User: The target is acyl dehydratase from Halobacteria.

Target sequence: MNDIDSVSVGDRLTLEKEPSRPQLFRFSAMAWNPHRIHYDPEYAKDVEGHPDVLVQAHFHGASIQQLLLNWLPADGRLAELEWSNVGRAVPDEKLTANAEITAIDEEHGRIEFEVWTESDEGRCADGTAVVVPHE

Starting antibody Fv, numbered sequentially along each chain: VH: EVQLVQSGAEVKKPGASVKVSCKASGYTFTAGFFHWVRQAPGQGLEWIGGISTRSGLTVYRRKFQGRVTMTADTSTSTVYMELSSLRSEDTAVYYCARREPYLGYFVWGQGTLVTVSS VL: DVQVTQSPSSLSASVGDRVTITCRSSQSVKYIDGKDSLSWYLHKPGKAPQLLIYEASTRASGVPDRFSGSGSGTDFTLTISSLQPEDFATYYCMQRGRQELTFGQGTKVEIK

Modelled complex:
């Protein structure tokens, strides 16, 4: 269901995540990102004023990447992905990755997306992506 | 809050060109697909085409192919539509519009009246 | 090319009347999640089009409950349950094609 001829502008893909504190800790270790706000809830709350430890920017990007790669056929590729944080996300709450088609380049077989992550409190990250679905 | 602000009204003679601008404010301009739609007096809304601000990809309705050029300037957050070889039937109000995927609906500019008369 | 046909092209009605406008697409256009891509707009001279309904039946934020959309596939209906003075306007359905937008020819709702 990823043939460039079968999609249209406005088509939306979603992936629900519920990041846990152990996942975020392991993710910090793997990404070599030891910032205390991602693994120390008292520091995040009492020093930085966040409601809990924060989901890292790389976790948002990885979630969007997972969404798009899950959708693509085996010979498809994610050609471009950019994102930035625009809000906060914390563990043990639903986080939804979204990708919506914004343009289709039929000549070069490319699909352009606006991408974002969101929680019940609003948008957490947003960005853009380009895929090549090999159809 | 997202707003699209268009350039002012234009009066042109047949055979001339017009370039209408649409400036986006209130959000990042770097991603989006901007549409151009017009309404001639006594007529319905008619889609002209659109442009991706990420790639510069343009899509034009076949009726306008060869007469319309759309461009974007990310440094000023502005998209443009130029319509050449104007005829009296090109007299219309021209709108830009952008779908806001997070909100799920289109944001529209206020419209630009283009009058083509001798 | 997706084509959309609205009916009626115009109608006369009084405040409080129930108004029904129909829109037919030449082919079914759905998002990949199965939702219809059909929208309804209200348009008054000198103003930008105002979205009323999207995805065939979802009311846009701030749109009064008297507006409702129904239908799926190729046949769609906008209903105004009790017409108000501010509702005298021209209404358009809009179908999304692959990248293009296609509007119905419009339905002008005039005061009787």

Reply: All structures and changes in binding here are predictions, not measurements.

User: I need a binder at least as good as the start. Does heavy-chain Tyr102→Ala/light-chain Ile32→Asp clear that bar?

Reply: No, it is predicted to fall far short. Tyr102 lies against target Trp116, Glu118 and Arg123, and Ile32 against target Asp11. The variant has no reliable pose, but losing the ring and putting an acid beside Asp11 could both hurt.

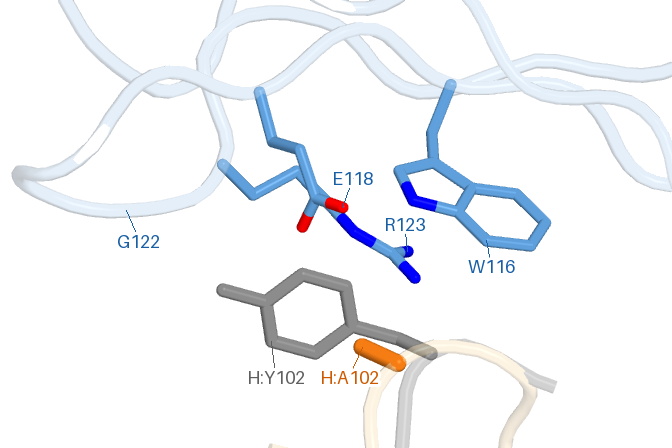
Heavy-chain Tyr102→Ala (old side chain gray, new orange), with target Trp116, Glu118 and Arg123 in blue. Throughout, dashed lines are the polar contacts of just the one model drawn; the text follows the consensus of the predictions, so the two can differ.

User: If we introduce heavy-chain Ser55→Gly/Leu57→Asp, should the binder improve?

Reply: No, expect a steep decline. Ser55 hydrogen-bonds to target Glu112, and Leu57 rests on target Asp105. The new pose is uncertain, but glycine lacks the hydroxyl and aspartate may repel Asp105.

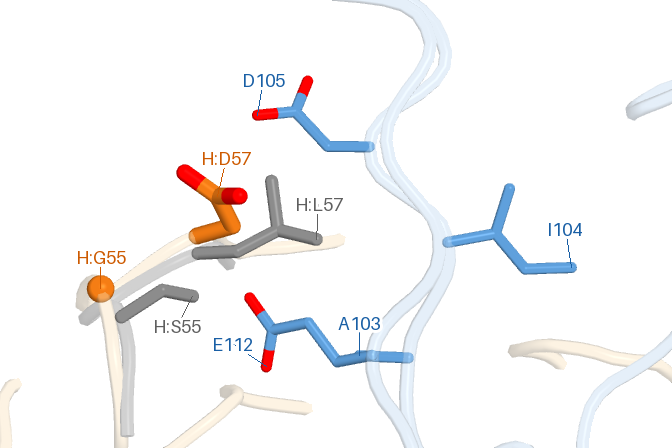
Heavy-chain Ser55→Gly/Leu57→Asp overlaid on the earlier pose, near target Asp105 and Glu112.

User: Say what light-chain Tyr31→Leu does to the interaction.

Reply: It tightens the predicted interaction, and this variant becomes the reference. Both side chains touch target Gly10, and heavy-chain Arg54 gains packing against target Glu80. The local contacts don't explain the improvement.

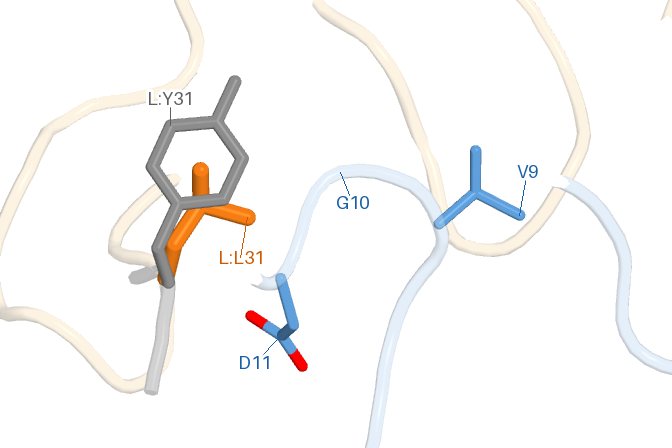
Light-chain Tyr31→Leu beside target Val9, Gly10 and Asp11.

User: Is heavy-chain Tyr102→Arg/light-chain Ile32→Ser at least as good as that reference?

Reply: No, it is predicted to fall short. Ser32 keeps the contacts with target Asp11. Arg102 loses target Trp116 and Glu118 and brings positive charge close to target Arg123, making it the likelier cause.

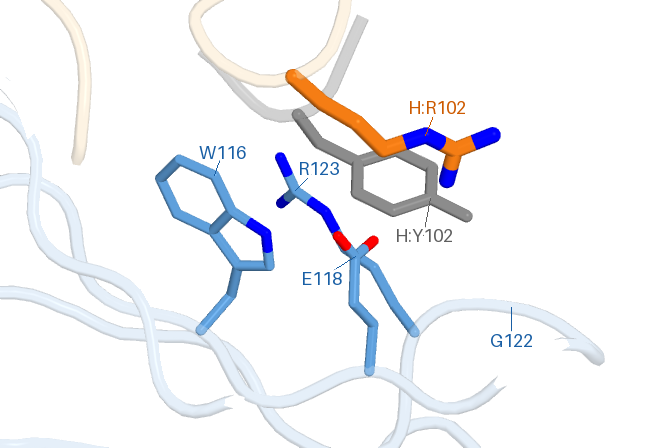
Heavy-chain Tyr102→Arg beside target Trp116, Glu118 and Arg123.

User: Should we expect improvement from heavy-chain Pro101→Tyr/light-chain Asp33→Glu?

Reply: No, expect a decline. Tyr101 gains a hydrogen bond to target Glu114 but gives up proline's backbone bond to target Arg12 and contact with target Glu100. Glu33 engages Arg12 more closely, yet approaches target Asp11, another acid. Either swap could be responsible.

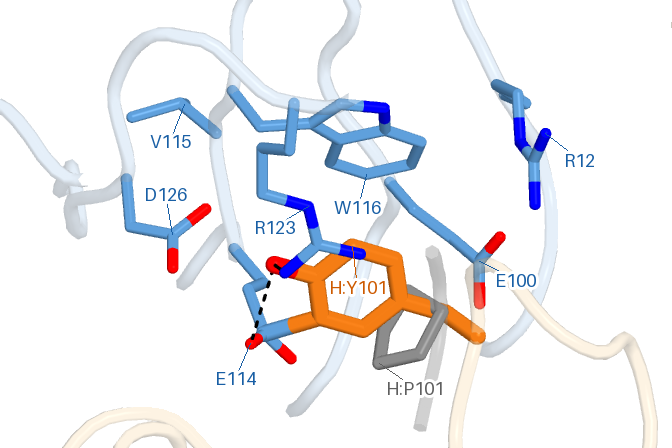
Heavy-chain Pro101→Tyr among target Arg12, Glu100, Glu114 and Trp116.

User: What does heavy-chain Arg54→Glu do to the interaction?

Reply: It loosens the modelled interaction. Arginine forms salt bridges with target Glu80 and Glu82 and lies along target Thr128 and Val130. Glutamate loses these contacts and probably repels Glu80.

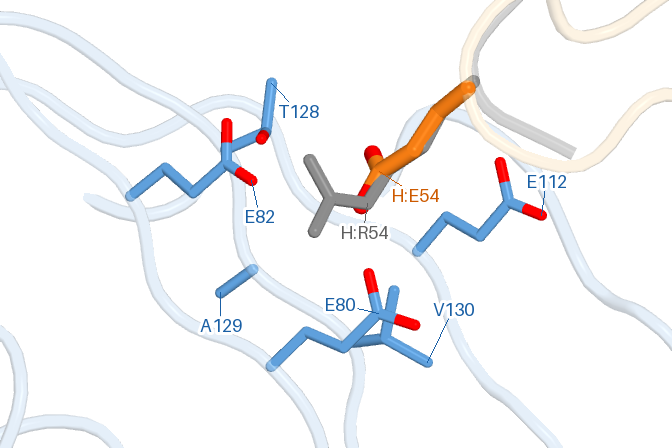
Heavy-chain Arg54→Glu near target Glu80, Glu82 and Thr128.

User: Does light-chain Leu31→Val/Arg98→Tyr measure up to the reference?

Reply: No, its predicted binding is far worse. Leu31 touches target Gly10, while Arg98 bonds to the target backbone at Ile4, Asp5 and Val9 and pairs with target Glu106. Disrupting that network is a plausible cause, though there is no dependable pose to check.

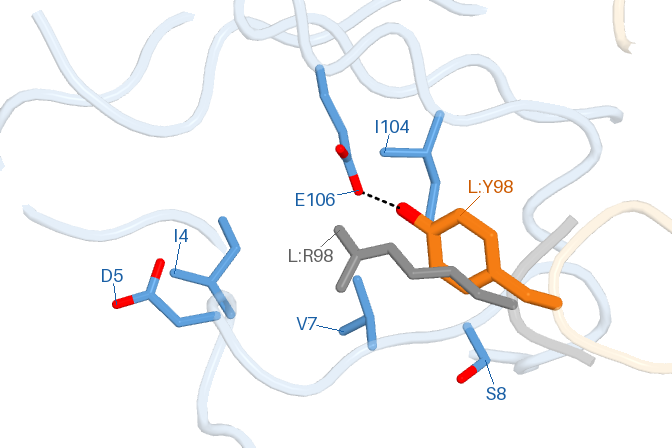
Light-chain Arg98→Tyr near target Ile4, Asp5 and Glu106.

User: Would heavy-chain Arg54→Leu/Glu100→Ile improve the binder?

Reply: Yes, improvement is expected, and both swaps join the reference. Leu54 trades arginine's salt bridges for packing against target Glu112 while still touching target Thr128, suggesting that positive charge is dispensable here. Heavy-chain position 100 has no consistent target contact before or after, though removing an acid may suit this acidic surface. Neither swap can be credited alone.

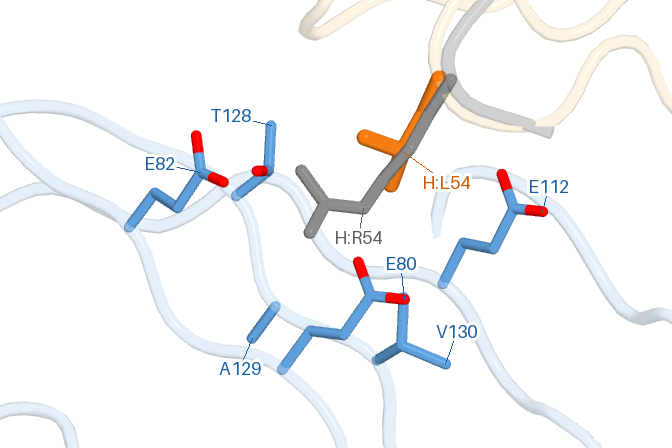
Heavy-chain Arg54→Leu near target Glu80, Glu112 and Thr128.

User: Say what light-chain Arg96→Asn/Gln99→Asn does to binding.

Reply: It tightens predicted binding, so this step sets the new reference. Asn96 gives up a salt bridge with target Glu100 and only grazes target Val9. Asn99 leaves Val9 but keeps its hydrogen bond to the backbone of target Ile104. Val9's backbone bond passes from light-chain Arg98 to Gly97, and heavy-chain Arg99 no longer sits close to target Arg12. The shorter side chains may let the loops settle with less repulsion.

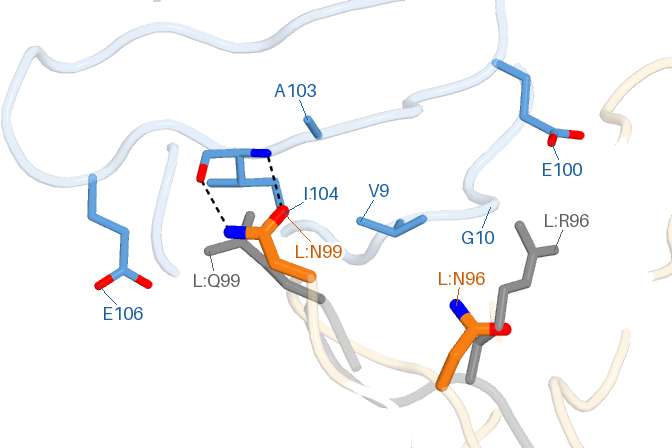
Light-chain Arg96→Asn/Gln99→Asn near target Val9, Glu100 and Ile104.

User: Does heavy-chain Ser55→Pro/light-chain Leu31→Val clear the bar?

Reply: No, it is predicted to miss widely, with no trustworthy pose. Proline removes the hydroxyl that bonds to target Glu112 and may distort the loop. Valine may fit target Gly10 and Asp11 less well than leucine does.

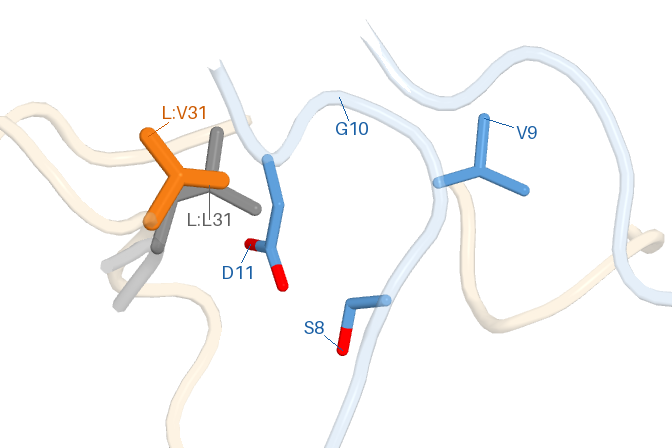
Light-chain Leu31→Val beside target Gly10 and Asp11.

User: If we introduce light-chain Arg98→Gln, should binding improve?

Reply: No, expect a large decline. Glutamine keeps the bonds to the target backbone at Ile4 and Val7, but loses the salt bridge with target Glu106. The pose shifts, and heavy-chain Tyr27 and Ala31 lose their packing against target Glu114. Arginine's charge appears to anchor the binder.

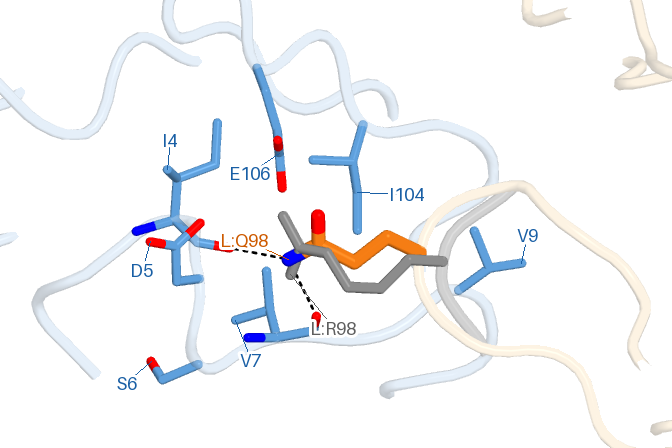
Light-chain Arg98→Gln near target Ile4, Val7 and Glu106.

User: What does light-chain Gly97→Tyr/Asn99→Glu do to the interaction?

Reply: It greatly loosens the computed interaction. Gly97 and Asn99 bond to the target backbone at Val9 and Ile104, respectively, and both bonds vanish. Tyr97 merely brushes target Ser8, and Glu99 rests on Val9. Added bulk, negative charge or both may unseat the loop.

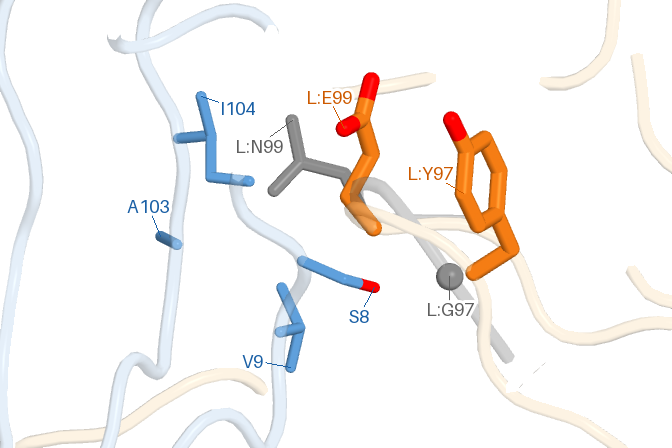
Light-chain Gly97→Tyr/Asn99→Glu near target Ser8, Val9 and Ile104.

User: Is heavy-chain Leu57→Phe/light-chain Ile32→Ser at least as good as the reference?

Reply: Yes, it roughly matches it in the predictions, but is not carried forward. Phe57 extends from target Asp105 onto Ala103, Ile104 and Glu112, and Ser32 adds a bond to target Arg12's backbone. Heavy-chain Tyr102 gains backbone bonds, but it and neighbouring Pro101 lose other contacts, so the changes may cancel.

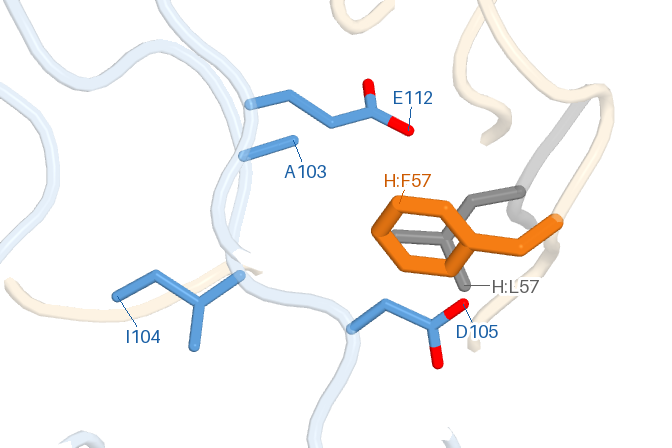
Heavy-chain Leu57→Phe near target Ala103, Asp105 and Glu112.

User: Should we expect heavy-chain Pro101→Ala to improve the binder?

Reply: No, expect no meaningful change, and the reference stays. Alanine preserves the backbone bond to target Arg12 and the packing against target Glu100, Glu114 and Trp116. Given the tyrosine variant, compactness seems to matter more than proline's ring.

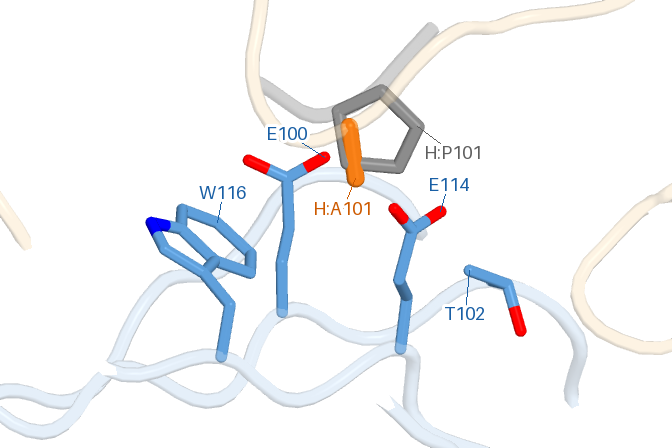
Heavy-chain Pro101→Ala near target Glu100, Glu114 and Trp116.

User: Which design is best overall, and what does this target want?

Reply: The best carries heavy-chain Arg54→Leu/Glu100→Ile and light-chain Tyr31→Leu/Arg96→Asn/Gln99→Asn. It is predicted to bind far better than the start, with a confidently modelled interface.

Final sequence: VH: EVQLVQSGAEVKKPGASVKVSCKASGYTFTAGFFHWVRQAPGQGLEWIGGISTLSGLTVYRRKFQGRVTMTADTSTSTVYMELSSLRSEDTAVYYCARRIPYLGYFVWGQGTLVTVSS VL: DVQVTQSPSSLSASVGDRVTITCRSSQSVKLIDGKDSLSWYLHKPGKAPQLLIYEASTRASGVPDRFSGSGSGTDFTLTISSLQPEDFATYYCMQNGRNELTFGQGTKVEIK

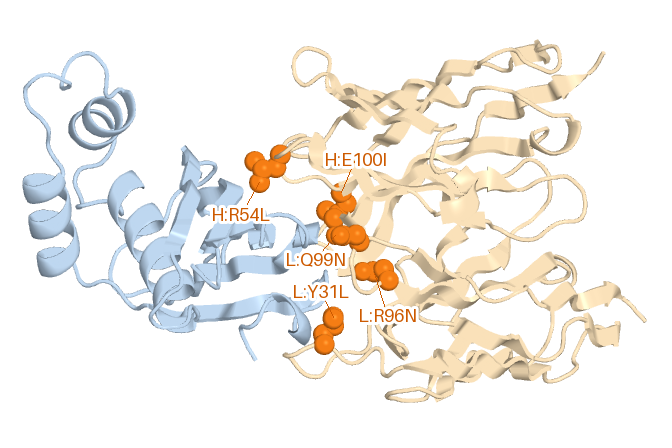
The final complex, target pale blue and binder pale orange, with side chains changed from the start as orange spheres.

In the light chain, the predictions favor arginine at 98 to pair with target Glu106, flanked by glycine and asparagine that bond to the target backbone. They also prefer leucine to tyrosine at 31, over target Gly10.

In the heavy chain, they favor a compact residue at 101 and tyrosine at 102 against target Trp116, serine at 55 for target Glu112, and hydrophobic side chains at 54 and 57. Several of these preferences rest on paired swaps and remain tentative.

The predictions argue against placing acids beside the target's acids, adding bulk where backbones meet, and, most clearly, removing the charge of light-chain Arg98.